# Side-chain substitutions in a nanobody against a Polyporaceae cupin

The starting design was a 114-residue nanobody (VHH) that sat against a mostly loop-built surface of a cupin type-1 domain-containing protein from Polyporaceae, using its framework as well as all three complementarity-determining regions (CDRs).

Target sequence: MLTQALKQLALAAFVAFAALPTSAKDALQVTAIVGKDMKSTVECWTLDQEYMNVRGMKIQHIGDLTKATYTEMPSDKDFEQGLYTAPNLQFFVIIEGNATITFPTSDEILHVKQGLLYAATDNAATSELGHITVVRAGSRILQLPFKDGVIPEHTSIPGECGKAASQPVRDEL

Starting design: QVQLVESGGGLVQAGGSLRLSCAASGSLADANHVGWYRQAPGKQRELVAAITKSGRTYYADSVKGRFTLSRDNAKNTVYLQMNSLKPEDTAVYYCNVAKDLSYWGQGTQVTVSS

Structure prediction before any mutation:
Amino acid sequence: MLTQALKQLALAAFVAFAALPTSAKDALQVTAIVGKDMKSTVECWTLDQEYMNVRGMKIQHIGDLTKATYTEMPSDKDFEQGLYTAPNLQFFVIIEGNATITFPTSDEILHVKQGLLYAATDNAATSELGHITVVRAGSRILQLPFKDGVIPEHTSIPGECGKAASQPVRDEL
Amino acid sequence: QVQLVESGGGLVQAGGSLRLSCAASGSLADANHVGWYRQAPGKQRELVAAITKSGRTYYADSVKGRFTLSRDNAKNTVYLQMNSLKPEDTAVYYCNVAKDLSYWGQGTQVTVSS
């Protein structure tokens, strides 16, 4: 009787073991607006820290989010933020709606899609001009600042995630 | 909350000059960006000129060498000096101040006749 109960506890431990991380090969990719050489541009980040795939559920820890904000944009017309450097190093998600981000220093255009995780790190220390933002009327936005302004570990490649490398940048370095 | 009032627009012949002014109801010293945009009929609003918090200036390629952005922090006023005006400069010009949020003026019409 008692030895069978211990056997049941050991089986429960094996079930918990099945939830352990399997691989970083499917790690979350995040399109990020970054400051590079004092200019804002787009990169594709791969976040692979604390990544798990549990029976097809792709679970990525994205850090502590103690100062998150939820914003409902005015519904009467598109919201023109204009030229702006990121005041916070953050992730963001457009829960509903979309936005367009353009850059005064290049021909890049980022169409921010509903439901995807993005990052913005082009603050005044890393980008002189920032980026230009227009948000579709009635959009709903979740903003997720990094704890203590610490950028999550990542690898990066130029350009938006899921696209081939863009045409060469037009600016002279 | 910042209120912005533009002035100095009007009708001018090509090659002429105008000076736009933007009076702000609050301090401009802590703004992320201060500048001017323009919007022609049927087109998107475009950045014309900006001054950053660090004091660096930006000009769109279409206006470089012709337009000069300045500010007077004592008067909380931003100026756009527009020289050698062309018909394609015809637009509503908007003052913009970016702090935590962006603030916009109501716009002033600039019309450049050929």

All structures and binding changes were computational predictions, with nothing measured experimentally. Residues are numbered sequentially along each chain, not by an antibody scheme.

Much of the interface followed the target segment from E80 to T85. In the binder's framework, R45 formed a salt bridge with target E80, W104 and Y37 hydrogen-bonded to the backbones of target E80 and L83 respectively, and L47 rested against target L83. CDR3 met target Q81 and Y84, while CDR1 covered target L83 to T85 and reached L129. CDR2 lay against target P104, E128 and L129.

## 1. Y58→L

In CDR2, Y58 packed against target P104 and L129. With leucine in its place, the variant was predicted to bind more weakly than the starting design and was dropped. L58 only grazed target L83 and P104, and binder L47 lost its packing against target L83. The shorter side chain probably could not span the surface covered by the aromatic ring.

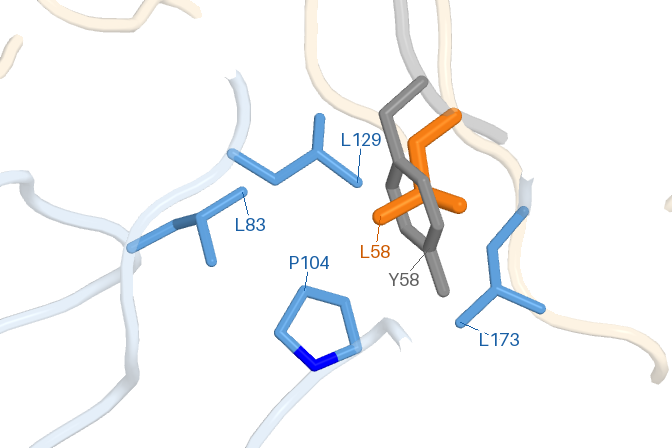
Y58→L beside target L83, P104, L129 and L173, with the old side chain in gray, the new one in orange and target residues in blue. Each close-up shows one of several predicted models, with close polar atoms joined by dashes; the description keeps to bonds found in a majority of the models.

## 2. S54→T

S54 of CDR2, which made only glancing contact with target E128, became threonine. The modelled interaction was essentially unchanged, and the starting design was retained. T54 found no consistent partner, suggesting that its extra methyl group had nothing to pack against. Elsewhere, binder A98 stopped packing against target Y84.

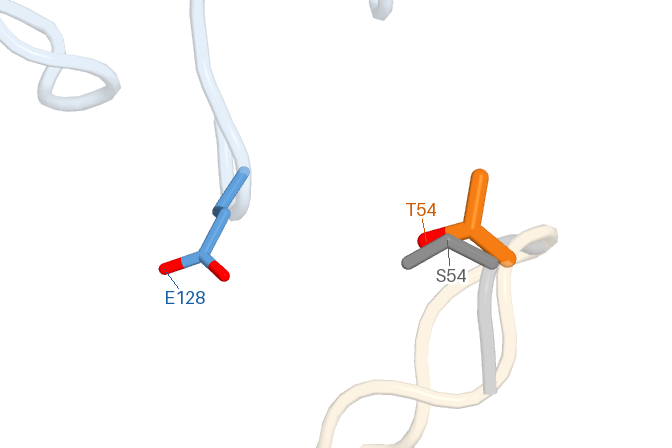
S54→T near target E128.

## 3. R56→V

Valine replaced R56, a CDR2 residue that lay against target E128 and formed a salt bridge with it. The substitution was predicted to boost binding, and this variant became the best design so far. V56 kept the packing without the charge pair. Binder H33 gained packing against target L129, while binder A98 lost its packing and K99 its backbone hydrogen bond to target Y84. An exposed salt bridge often gives little net benefit, because a flexible side chain must be ordered and partly stripped of water, and compact valine may have avoided that cost.

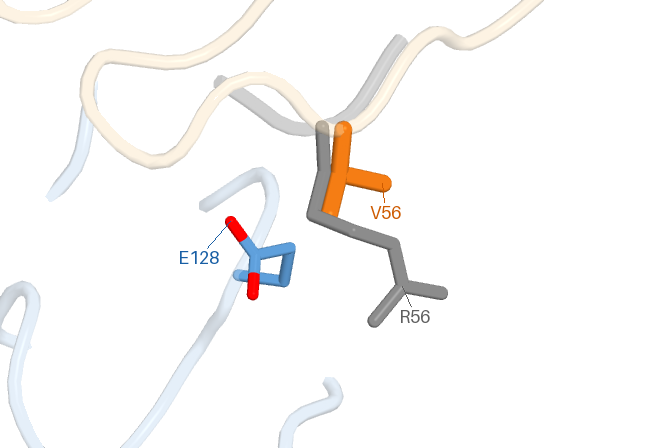
R56→V beside target E128.

## 4. H33→I/A98→S

H33 in CDR1 packed against target L83 and L129 and hydrogen-bonded to the latter's backbone, whereas A98 in CDR3 only brushed target Q81, L83 and Y84. With isoleucine and serine at these positions, the modelled interaction got stronger, and both were carried forward.

I33 kept contact with both leucines, and S98 added a hydrogen bond to the backbone of target L83. Binder S102 gained a bond to the target backbone at G82 and lost one at Q81, while binder N32 lost one to target T85. Isoleucine plausibly suited the nonpolar leucines and serine the accessible backbone, but their contributions could not be separated.

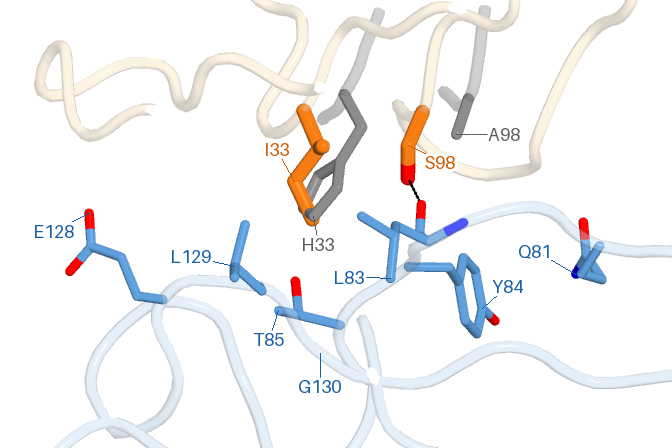
H33→I/A98→S among target Q81, L83 to T85 and E128 to G130.

## 5. S54→K

In the best design so far, S54 hydrogen-bonded to target E128. Exchanging it for lysine made no appreciable difference to predicted binding, so serine stayed. K54 made only marginal contact with the glutamate: a nearby opposite charge was apparently not enough to produce a salt bridge.

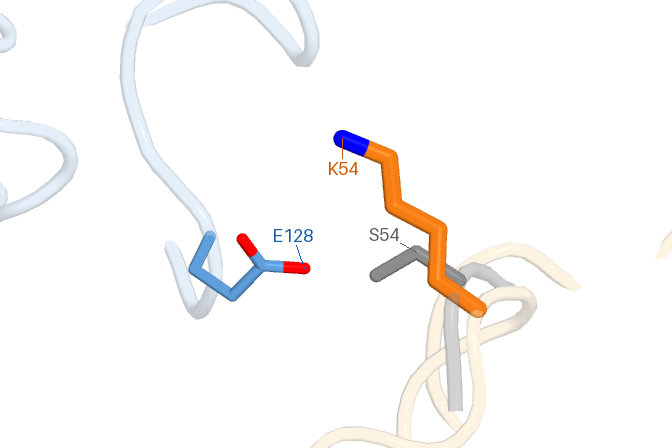
S54→K near target E128.

## 6. S102→Y

S102 in CDR3 lay against target Q81, bonding to it through its own backbone, and also hydrogen-bonded to the backbone of target G82. Tyrosine here was predicted to diminish binding greatly and was not kept. Y102 packed against target F79, Q81 and Y84 but made neither hydrogen bond. The large ring probably prevented the close polar approach that serine allowed.

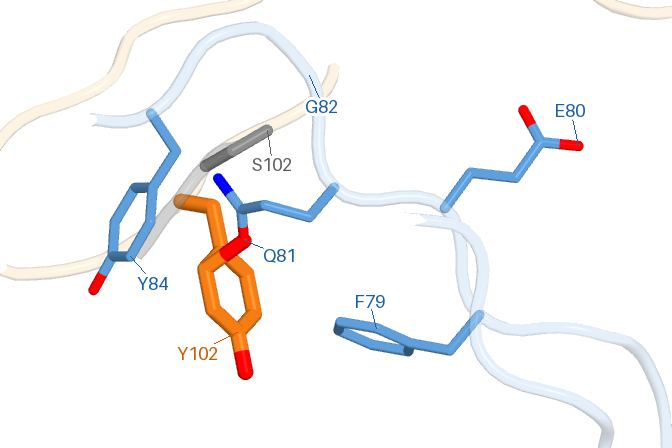
S102→Y alongside target F79 to G82 and Y84.

## 7. A50→R/D100→Y

This variant enlarged A50 in CDR2, which lightly touched target L83, and D100 in CDR3, which lightly touched target Y84. The modelled interaction got far weaker, and the pair was discarded. The binder could not be placed reliably on the target, so no new contacts could explain the result. Arginine may have been too large and polar for the space by target L83, although the tyrosine could also have been responsible.

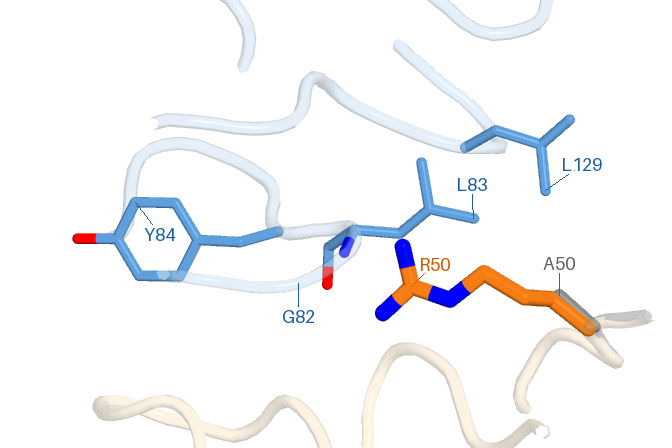
A50→R, laid onto the earlier design's pose, near target G82, L83, Y84 and L129.

## 8. N32→L/I33→V

Within CDR1, N32 skimmed target T85 and I33 packed against target L83 and L129. With leucine and valine in their places, the variant was predicted to bind much more weakly and was set aside. L32 made only faint contact with target T85 and A124, while V33 retained target L83 but no longer reached L129. Shortening residue 33 may have broken a nonpolar bridge between the two target loops, though this variant alone could not assign the loss.

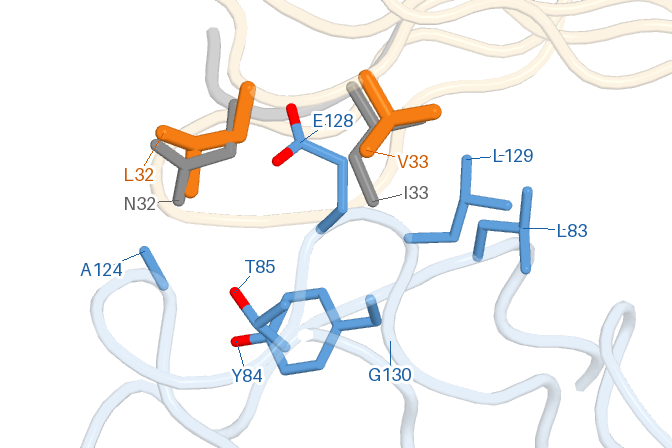
N32→L/I33→V with target L83 to T85, A124 and E128 to G130.

## 9. S98→V/L101→D

In CDR3, valine replaced S98, which hydrogen-bonded to the backbone of target L83, and aspartate replaced L101, which grazed target Q81 and Y84. Together they were predicted to diminish binding sharply, and neither was adopted. V98 scarcely met target L83, and D101 had no stable partner. Binder S102 lost its packing and backbone bond to target Q81 and its bond to G82, although binder T52 gained packing against target L129. A branched side chain at 98, a charge at 101, or both may have shifted CDR3.

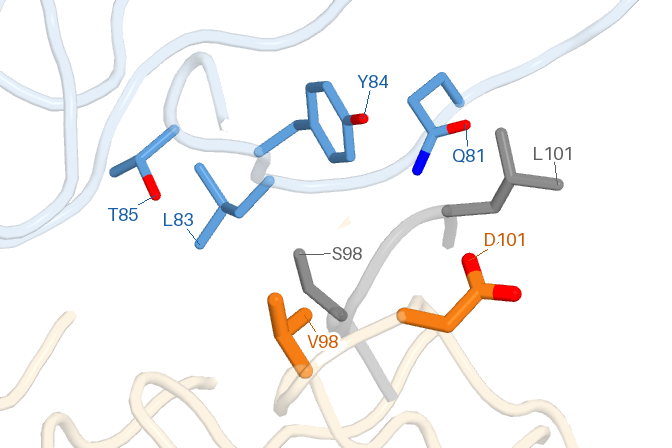
S98→V/L101→D near target Q81, L83, Y84 and T85.

## 10. T52→S

T52 in CDR2 both packed against and hydrogen-bonded to target E128. The serine variant was predicted to bind more tightly and became the best design so far. S52 preserved both interactions, and the changes appeared elsewhere: binder I33 gained packing against target Y84 and binder L47 against target I132, while binder Y58 lost its packing against target L129. Removing the methyl group may have let the binder settle differently without sacrificing the hydroxyl.

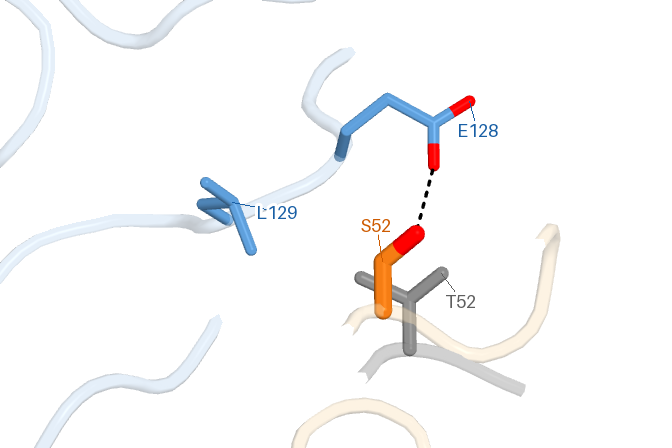
T52→S beside target E128 and L129.

## 11. N32→L

N32, now in slight contact with target T85 and A124, was changed to leucine on its own. Predicted binding stayed about level, and asparagine was retained. L32 packed against target A124 to no evident advantage. This pointed to I33→V as the likelier cause of the loss in variant 8, with the caveat that residue 52 differed between the two backgrounds.

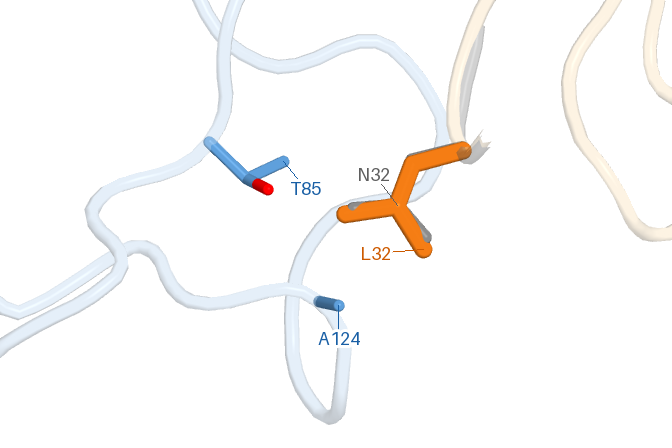
N32→L near target T85 and A124.

## 12. N32→L/L101→F

The same substitution of N32, beside target T85 and A124, was paired with phenylalanine in place of L101, which just reached target Q81. The modelled interaction was about as strong as in the best design so far, which was kept. L32 again packed against target A124, F101 only brushed target Y84, and binder S102 lost a hydrogen bond to target Q81. Both substituted positions seemed too peripheral for added nonpolar surface to help.

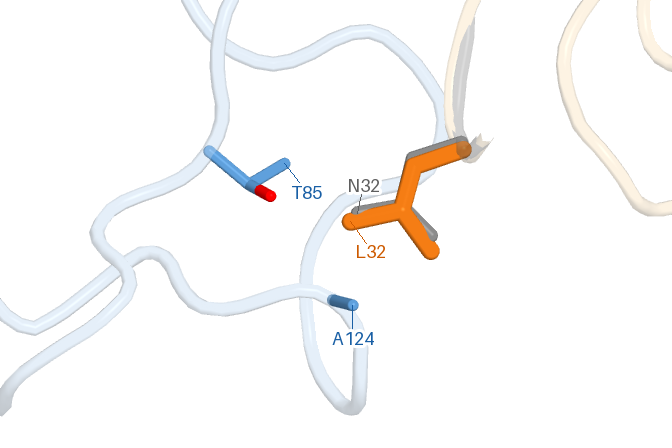
The N32→L substitution of this pair, with target T85 and A124.

## 13. S52→N/S54→D

The CDR2 serines S52 and S54 each hydrogen-bonded to target E128, and S52 also packed against it. Substituting asparagine and aspartate left predicted binding much the same, so the serines remained. N52 bonded to the backbone of target E128, while D54 made no lasting contact. This edge of the interface appeared tolerant, perhaps because the aspartate could stay clear of the like-charged glutamate.

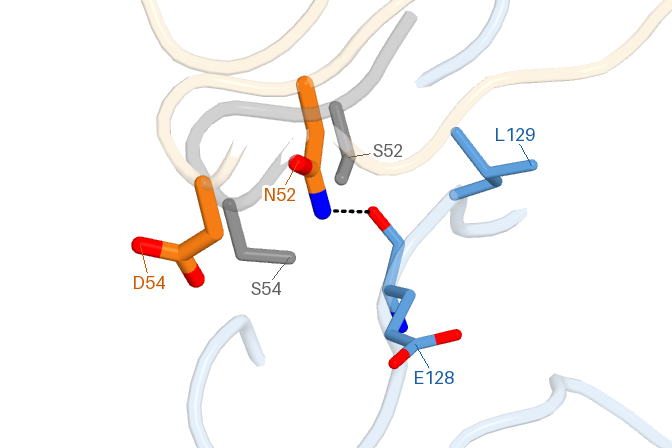
S52→N/S54→D beside target E128 and L129.

## 14. N96→L

N96, at the base of CDR3, made only light contact with target G82 and L83. When it became leucine, the modelled interaction got weaker, and the substitution was not kept. L96 packed against both residues, binder N32 gained packing against target A124, and binder S102 bonded to the backbone of target L83. However, binder Y37 lost its packing against target G82, and the hydrogen bonds from binder S98 to target L83 and from binder S102 to target Q81 disappeared. Leucine seemed to win its contacts by disturbing its neighbours.

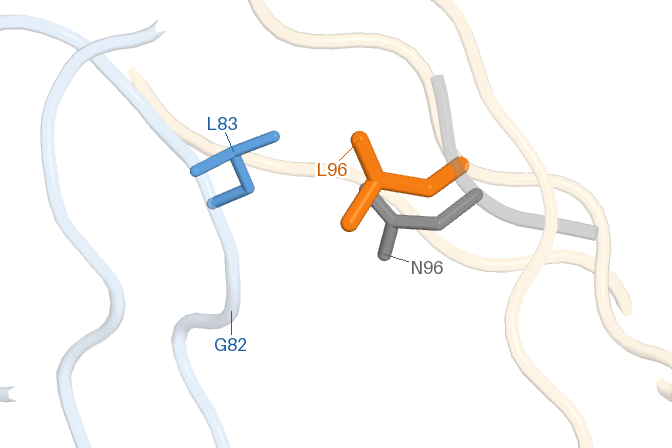
N96→L next to target G82 and L83.

## 15. D100→E/L101→K

D100 lay loosely by target Y84 and P87, and L101 by target Q81. With glutamate and lysine at these CDR3 positions, the binder was predicted to bind more weakly, and the best design so far stood. Both new residues only skimmed target Y84. Binder S98 lost its hydrogen bond to target L83, and binder S102 lost bonds to target Q81 and G82. As in variant 9, a charge at 101 accompanied a loosened CDR3, although neither variant isolated it.

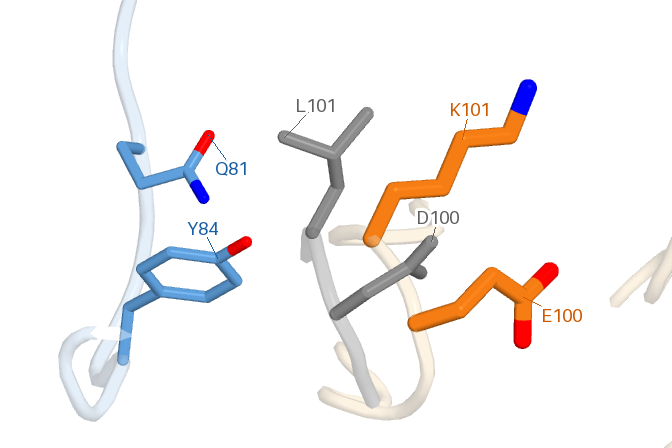
D100→E/L101→K near target Q81 and Y84.

## 16. S98→G/L101→P

Glycine replaced S98, which bonded to the backbone of target L83 and packed against Y84, and proline replaced L101, which grazed target Q81. There was little change in predicted binding, and the pair was not carried forward. G98 kept only faint contacts, and binder W104 lost its packing against target G82. In exchange, P101 packed against target F79, binder D100 against target Y84 and P87, and the backbone of binder K99 bonded to target Q81. These gains may have offset the losses, suggesting that the S98 hydrogen bond was replaceable.

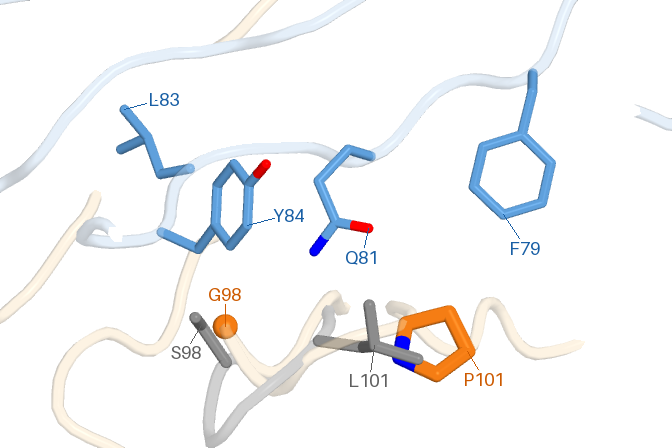
S98→G/L101→P among target F79, Q81, L83 and Y84.

## The final design and the target's preferences

The best design overall was variant 10, which carried H33→I/T52→S/R56→V/A98→S. It was predicted to bind far more tightly than the starting design, and its interface was modelled with confidence.

Final design: QVQLVESGGGLVQAGGSLRLSCAASGSLADANIVGWYRQAPGKQRELVAAISKSGVTYYADSVKGRFTLSRDNAKNTVYLQMNSLKPEDTAVYYCNVSKDLSYWGQGTQVTVSS

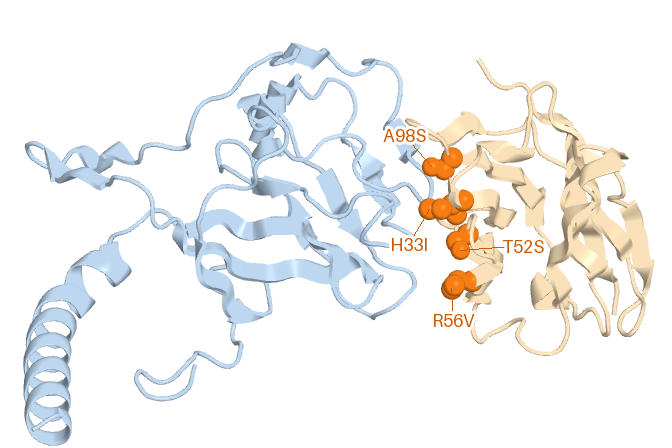
The final complex, with the target in pale blue, the binder in pale orange and the side chains that differ from the start as orange spheres.

The predictions favored a binder that combined nonpolar packing around target L83 with hydrogen bonds along the target backbone from E80 to L83. Binder I33 spanned target L83, Y84 and L129, binder L47 covered target L83 and I132, and tyrosine served better than leucine at binder position 58, against target P104. The backbone bonds came from binder Y37 and W104 in the framework and the small, polar S98 and S102 in CDR3, while binder R45 paired with target E80. The framework residues were never varied, so their importance was inferred from contacts alone.

Around target E128, the predictions favored compact binder side chains, with serine at 52 and valine at 56, and showed no reward for positive charge. Binder positions 32 and 54 tolerated the substitutions tried but offered no gain. The clearest things to avoid were a bulky ring at 102 and leucine at 58 or 96. Paired substitutions also cast doubt on valine at 33 or 98, a charge at 101, and arginine at 50 with tyrosine at 100. Extra packing along the target's E80 to L83 segment was disfavored when it came at the cost of the surrounding hydrogen-bond network.